The target is damage-inducible protein DinI.

Target sequence: MRIEICIAKEKMTKMPTGAVDALKEELTRRISKRYDDVEVIVKSASNDGLTILRAVDKESAQEFVQETLQNVWETADDWFIH

Starting minibinder sequence: SEQARKARKKRAAIAILVVLHKKMRRMLRKYRKAGIRGLAQLVKLLYSLVVKKTQKANGVTQAEFEEATQ

Predicted complex (target, then binder):
């Protein structure tokens, strides 16, 4: 499974040092509890976006990834201190 | 009817977006008080990804979102 996250260029320049890598690590850790061969890609783009590729049950994967993103968002001060 | 089902789905999504917006503002207020600026930026990004996906899935326009979260 590949999760591609696009971050608008203006937001990317405002991200704290290590935030992108920490986000990739935390998402990989959580999603890997349910899916095999998880790859999280974060890149700059003109707009924010989320795309899921190489999923067998795409609807189920989209629901889990969205739920995971919300949990990651709500607990950001637990896994990202810097 | 299908139109009625879509209308209920859209209204439910707007209600969810209002809740997410309120939670985002509480988190940003917490982080500003604590002086943790970098975390505020990360939270804003993650919030926008969740909001954008919810809007797309449920046919909520940006204008409808902005009106509901004023």
């Amino acid at each position: 499974m590949r999760i591609e996250i696009c971050i608008a260029k203006e937001k990317m320049t405002k991200m704290p040092t290590g935030a992108v890598d920490a986000l990739k690590e935390e998402l990989t850790r959580r999603i890997s509890k349910r899916y095999d061969d998880v790859e999280v890609i974060v890149k700059s783009a003109s707009n924010d976006g989320l795309t899921i590729l190489r999923a067998v049950d795409k609807e189920s994967a989209q629901e889990f990834v969205q739920e995971t993103l919300q949990n990651v968002w709500e607990t950001a001060d637990d896994w990202f201190i810097h | 009817s299908e139109q009625a089902r879509k209308a209920r789905k859209k209204r439910a999504a707007i209600a969810i977006l209002v809740v997410l917006h309120k939670k985002m503002r509480r988190m940003l207020r917490k982080y500003r008080k604590a002086g943790i600026r970098g975390l505020a930026q990360l939270v804003k990004l993650l919030y926008s990804l969740v909001v954008k996906k919810t809007q797309k899935a449920n046919g909520v326009t940006q204008a409808e979102f902005e009106e509901a979260t004023q």

None of these binders has been made or tested, so every structure and binding effect here is a prediction.

The first candidate is L49I, in the binder's second helix, where the leucine rests against target D48 and G49. This variant is expected to bind about as well as the parent (the best design so far, here the starting one), so the leucine stays. Isoleucine contacts target L50 and L69 instead, and binder S48 loses its hydrogen bond to target D48. It looks like an even trade of contacts.

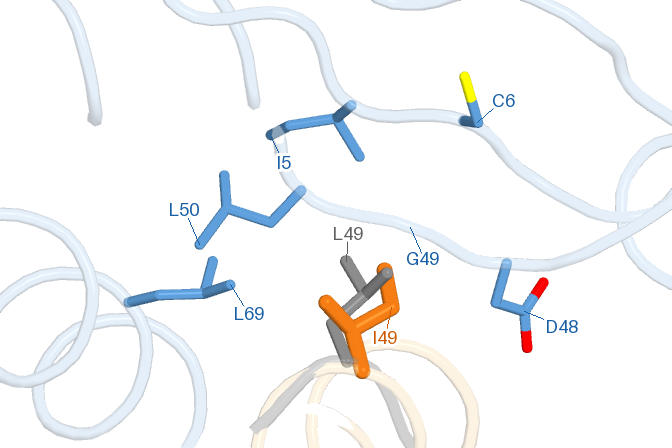
L49I beside target D48, G49, L50 and L69, with the old side chain gray, the new one orange and target residues blue. Only one of the repeated predictions is pictured each time, with dashes for its possible hydrogen bonds; the text counts only contacts that most of the models share.

Next come K23L and L45M together. K23, in the binder's first helix, lies against target W73 and forms a salt bridge with E74, while binder L45 meets target I7 and M15. Compared with the parent, the pair is predicted to reduce affinity, and it is dropped. The model cannot place this binder reliably. Leucine cannot make the salt bridge, a plausible cost, but the methionine may contribute too.

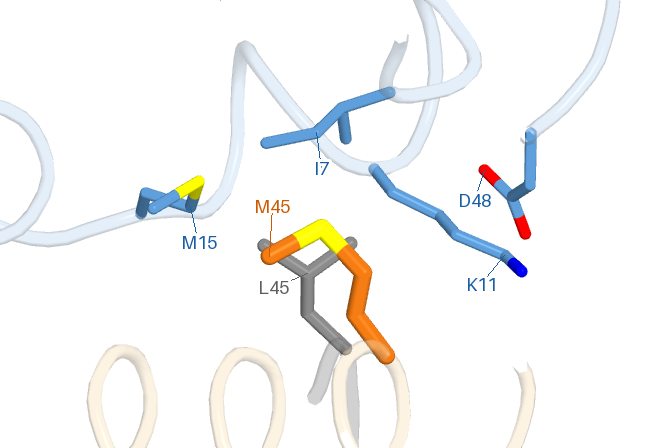
L45M with target I7, K11, M15 and D48.

L20Y changes a first-helix leucine that touches target Q70 and W73. The model says this leaves the interface about as strong as before, and the parent stands. Tyrosine keeps the same partners, though binder S48 again loses its bond to target D48. There seems to be room for a ring here, but little reward for one.

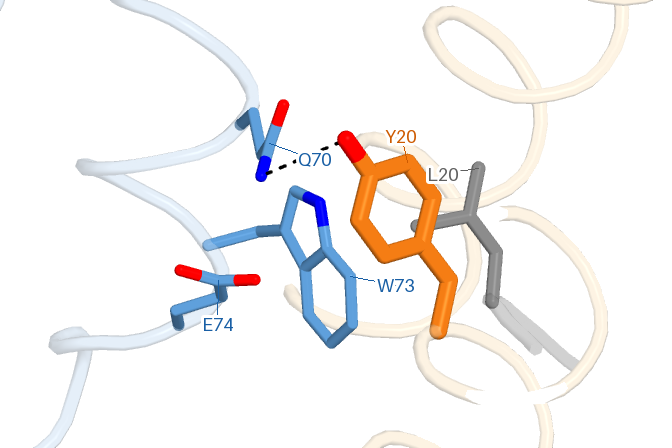
L20Y next to target Q70, W73 and E74.

L46D puts an acid in the middle of the second helix, where leucine sits against target L23 and W73. The variant is expected to be far less able to bind and is discarded. No dependable bound structure emerges. The likely problem is burying a charge: aspartate would have to shed its water against a nonpolar patch that offers little in return.

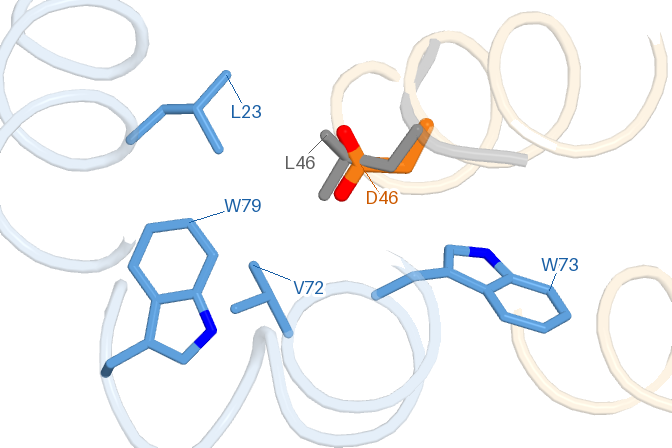
L46D overlaid on the parent's pose, with target L23, V72, W73 and W79.

Q41W replaces a second-helix glutamine that leans on target K14. Relative to the parent, it is predicted to roughly preserve affinity, so Q41 stays. Tryptophan spreads over target K11, K14, M15 and P16, while binder S48 loses its bond to target D48. Touching more of the target does not necessarily help.

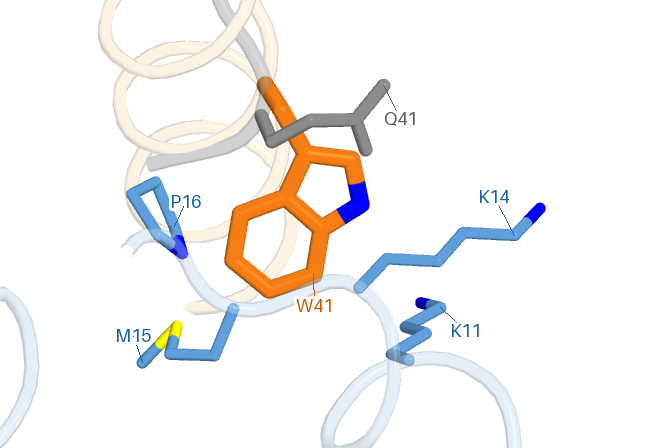
Q41W with target K11, K14, M15 and P16.

The next candidate combines G38R and S48E. Binder G38, at the start of the second helix, only grazes target P16, and binder S48 hydrogen-bonds to target K11 and D48. The model says the pair strengthens the interface, and this becomes the parent.

R38 lies against target P16 and F80 and hydrogen-bonds to the backbone of T17 and I81. E48 forms a salt bridge with target K11, although it sits near the like-charged target D48. Binder L42, L45 and L46 pick up target P16, K11 and W79 respectively, while binder Q41 leaves target K14 and L45 leaves target I7. Either substitution could account for the gain.

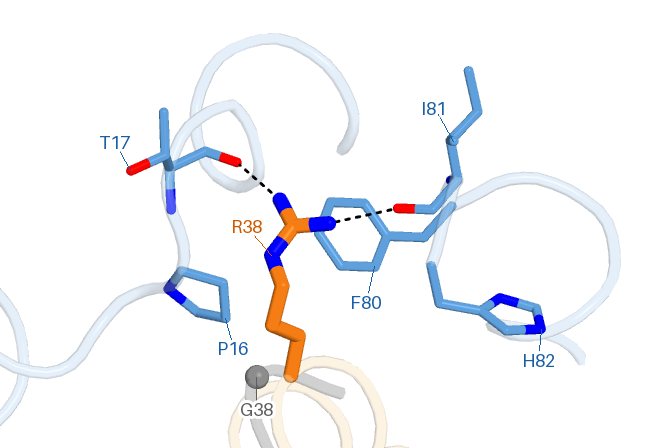
G38R with target P16, T17, F80, I81 and H82.

E48W removes that new glutamate, which pairs with target K11 beside D48. This variant is predicted to bind less well than the parent, so E48 is retained. Tryptophan finds no lasting contact, and binder L42 and K52 lose touch with target W79 and D48 respectively. The salt bridge is probably worth more than the nearby repulsion costs.

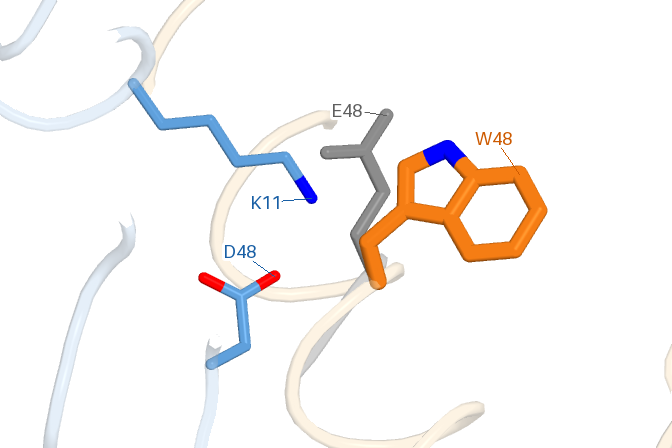
E48W near target K11 and D48.

L39W with E48M alters both the salt bridge to target K11 and a second-helix leucine seated against target A76, D77 and H82. Against the parent, the combination is predicted to reduce affinity sharply, and neither is kept. The binding arrangement is too uncertain to read. Crowding at 39 and the missing charge at 48 are both reasonable suspects.

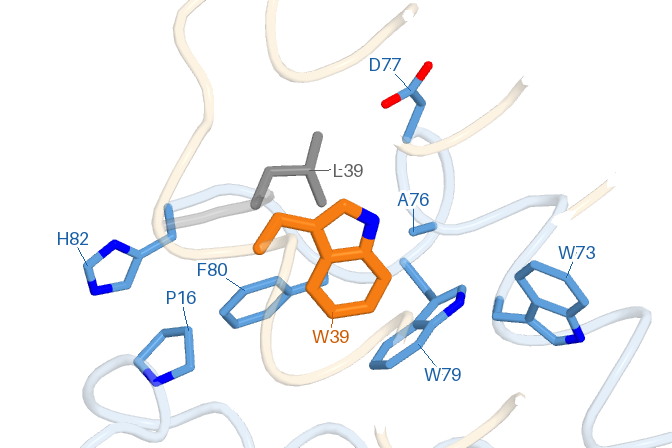
L39W among target A76, D77, W79, F80 and H82.

Y47R and K53L both fall in the second helix, where the tyrosine contacts target W73 and the lysine contacts target L50 and Q66. The model says they weaken the interface, so the parent is unchanged. R47 still touches W73, and L53 meets target D48, G49 and L50, with a backbone hydrogen bond to Q66. These contacts do not explain the decline, though arginine may be a poorer partner for W73 than an aromatic ring.

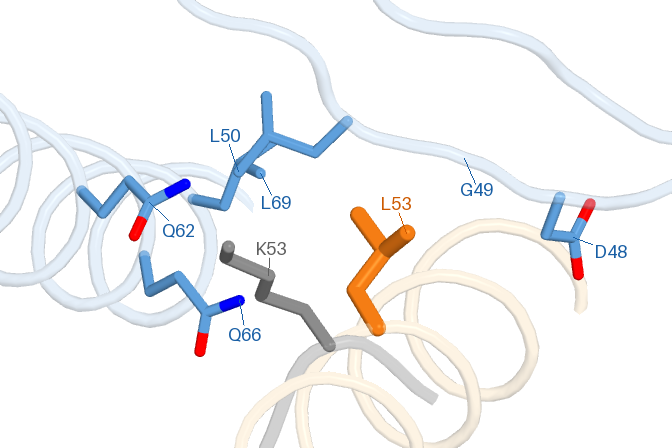
K53L with target D48, G49, L50 and Q66.

L39I moves a branch point in the side chain that touches target A76, D77 and H82. The variant is expected to be less able to bind, and leucine stays. Of those partners, isoleucine keeps only D77, and binder L42 loses target P16. This site appears to care about shape as well as hydrophobicity.

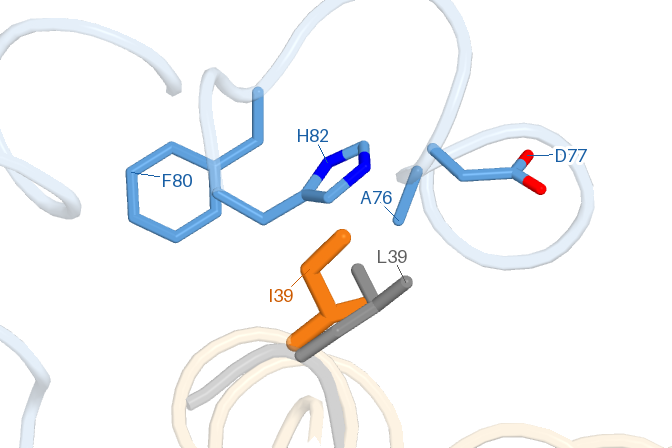
L39I beside target A76, D77, F80 and H82.

L42Y enlarges a second-helix leucine nestled among target M15, P16, W79 and F80. Compared with the parent, it is predicted to lower affinity and is set aside. Tyrosine reaches target A19 but gives up P16, while binder R38 loses target F80 and binder L46 loses target W79. The bigger ring probably fits at its neighbours' expense.

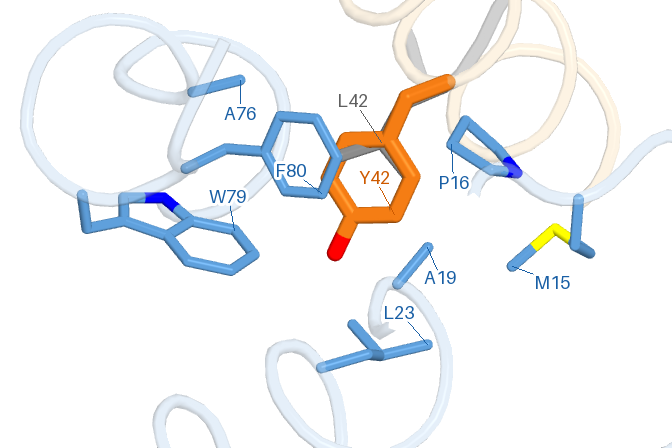
L42Y among target M15, P16, A19, W79 and F80.

L20I and Y47K change residues that approach target W73 from different helices, with L20 also touching target Q70. The model says the pair greatly weakens the interface, and both are dropped. It gives no trustworthy complex to inspect. Both lysine here and arginine earlier hint that position 47 prefers its ring, but each came with another substitution.

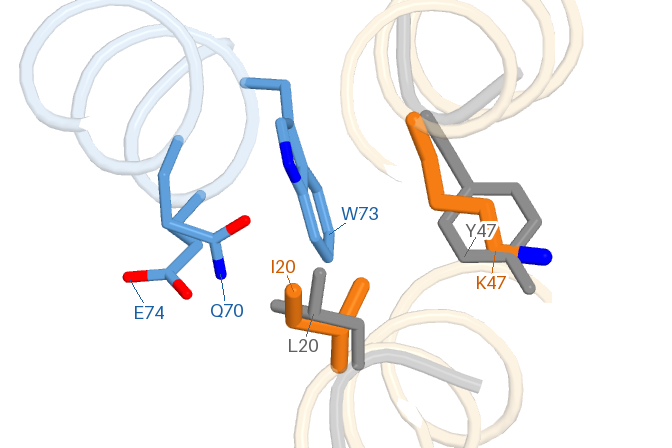
L20I and Y47K with target Q70, W73 and E74.

Another candidate pairs R38E with L45F. The arginine touches target P16 and F80 and bonds to the backbone of T17 and I81, and the leucine contacts target K11 and M15. This variant is expected to be about as able to bind as the parent, which stays in place.

E38 touches target P16 and hydrogen-bonds to H82, and F45 reaches target I5, I7, M15 and D48. Meanwhile binder L39, L42 and L46 lose target A76, P16 and W79 respectively. Both substitutions may be tolerated, or one may offset the other.

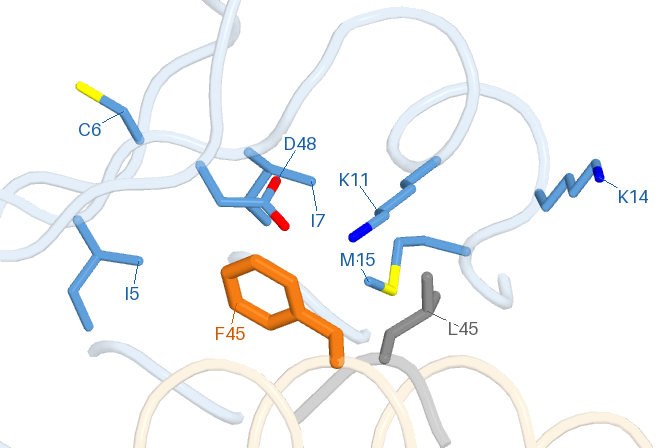
L45F with target I5, I7, K11, M15 and D48.

K52Q removes the charge from a lysine late in the second helix that rests on target D48. Relative to the parent, it is predicted to enhance affinity greatly, and it is carried forward. Glutamine still contacts D48. Binder Q41 gains a hydrogen bond to the backbone of target K14, which binder L45 now touches too, while binder K53 loses target L50 and binder T54 loses its bond to target Q66.

The contacts do not readily explain so large a gain, especially as lysine would seem a natural partner for aspartate. Trimming the charge of a very basic binder may help, but that is conjecture.

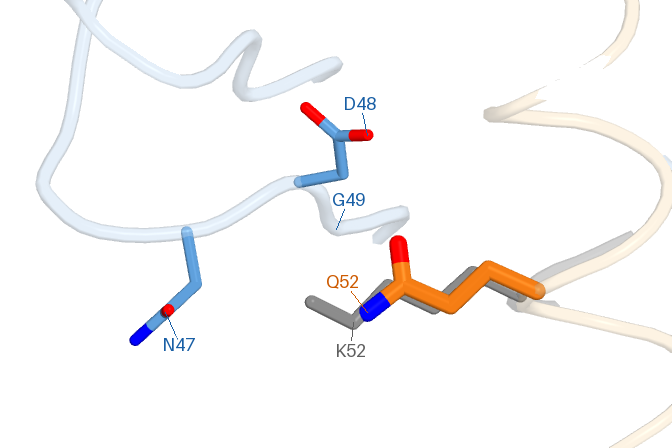
K52Q beside target N47, D48 and G49.

M27K and L39F change a first-helix methionine lying on target W73 and E74, and the leucine now touching target A76, D77, F80 and H82. The model says they weaken the interface severely, so neither is adopted. Both new side chains keep those partners, and K27 adds a hydrogen bond to the backbone of E74. However, binder R38 loses target F80 and its bonds to T17 and I81. Phenylalanine may crowd that corner, or lysine may pay for partial burial.

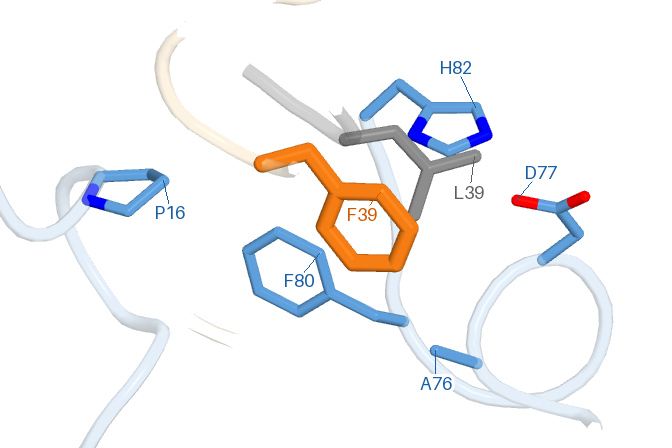
L39F with target P16, A76, D77, F80 and H82.

K53V shortens a second-helix lysine whose only partner in the parent is target Q66. The variant is expected to be far better able to bind, and it becomes the parent. Valine keeps Q66 and adds target G49 and L50. Binder L49 also gains target G49, although binder K30 loses its salt bridge to target D77.

A compact nonpolar group probably suits this patch better than a long, charged one. Leucine reached the same patch earlier, so that candidate's decline may reflect Y47R, leucine's different shape or the different parent.

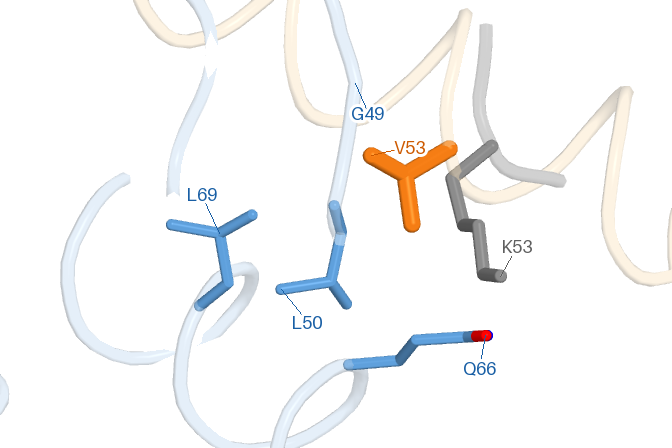
K53V with target G49, L50, Q66 and L69.

M24L and M27I replace two first-helix methionines that both lie against target W73. Compared with the parent, they are predicted to reduce affinity, and the methionines stay. Both replacements still touch W73. Binder Y31 gains a hydrogen bond to target D77 and binder L39 gains target F80, while binder L49 loses target L69. The cause is unclear, though flexible methionine may mould to the ring better than branched side chains do.

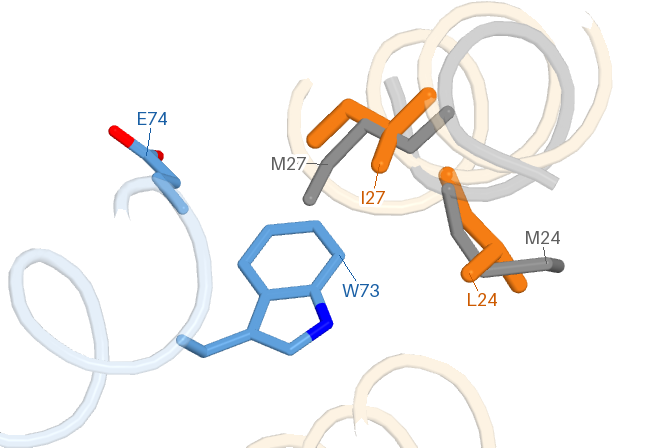
M24L and M27I beside target W73 and E74.

The best design overall carries G38R, S48E, K52Q and K53V, and is predicted to bind far better than the starting sequence, with a confidently modelled interface.

Final sequence: SEQARKARKKRAAIAILVVLHKKMRRMLRKYRKAGIRRLAQLVKLLYELVVQVTQKANGVTQAEFEEATQ

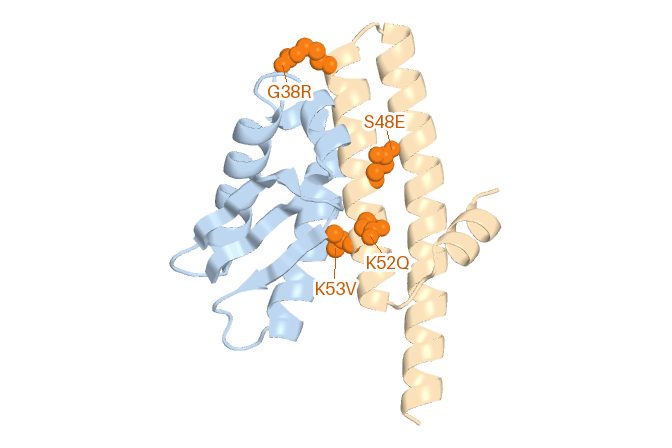
The whole final complex, with the target pale blue, the binder pale orange and side chains that differ from the start as orange spheres.

For this target, the predictions favor a nonpolar face along the binder's second helix. L39 sits on target A76, D77 and H82, L42 among target M15, P16, W79 and F80, and L46 against target L23, W73 and W79. Leucine is preferred over the alternatives tried at each. Binder L45, L49 and V50 extend this face toward a small hydrophobic residue at 53, which meets target G49, L50 and Q66. Target W73 is the other focus, surrounded by binder L20, K23, M24, M27, V43 and Y47. Keeping the methionines and the tyrosine looks safest, although that evidence comes from paired substitutions.

Around the edges, the predictions favor neutral glutamine at 52 and glutamate at 48 to pair with target K11, and the best design retains the salt bridge from binder K23 to target E74. Arginine at 38 can reach the target backbone, though it is not shown to be essential. Binder positions 20, 41 and 49 each accept a different side chain with little predicted effect. The things to avoid are an acid at 46, tyrosine at 42, isoleucine and probably aromatic rings at 39, a bulky nonpolar group at 48, and possibly a positive charge at 27 or 47.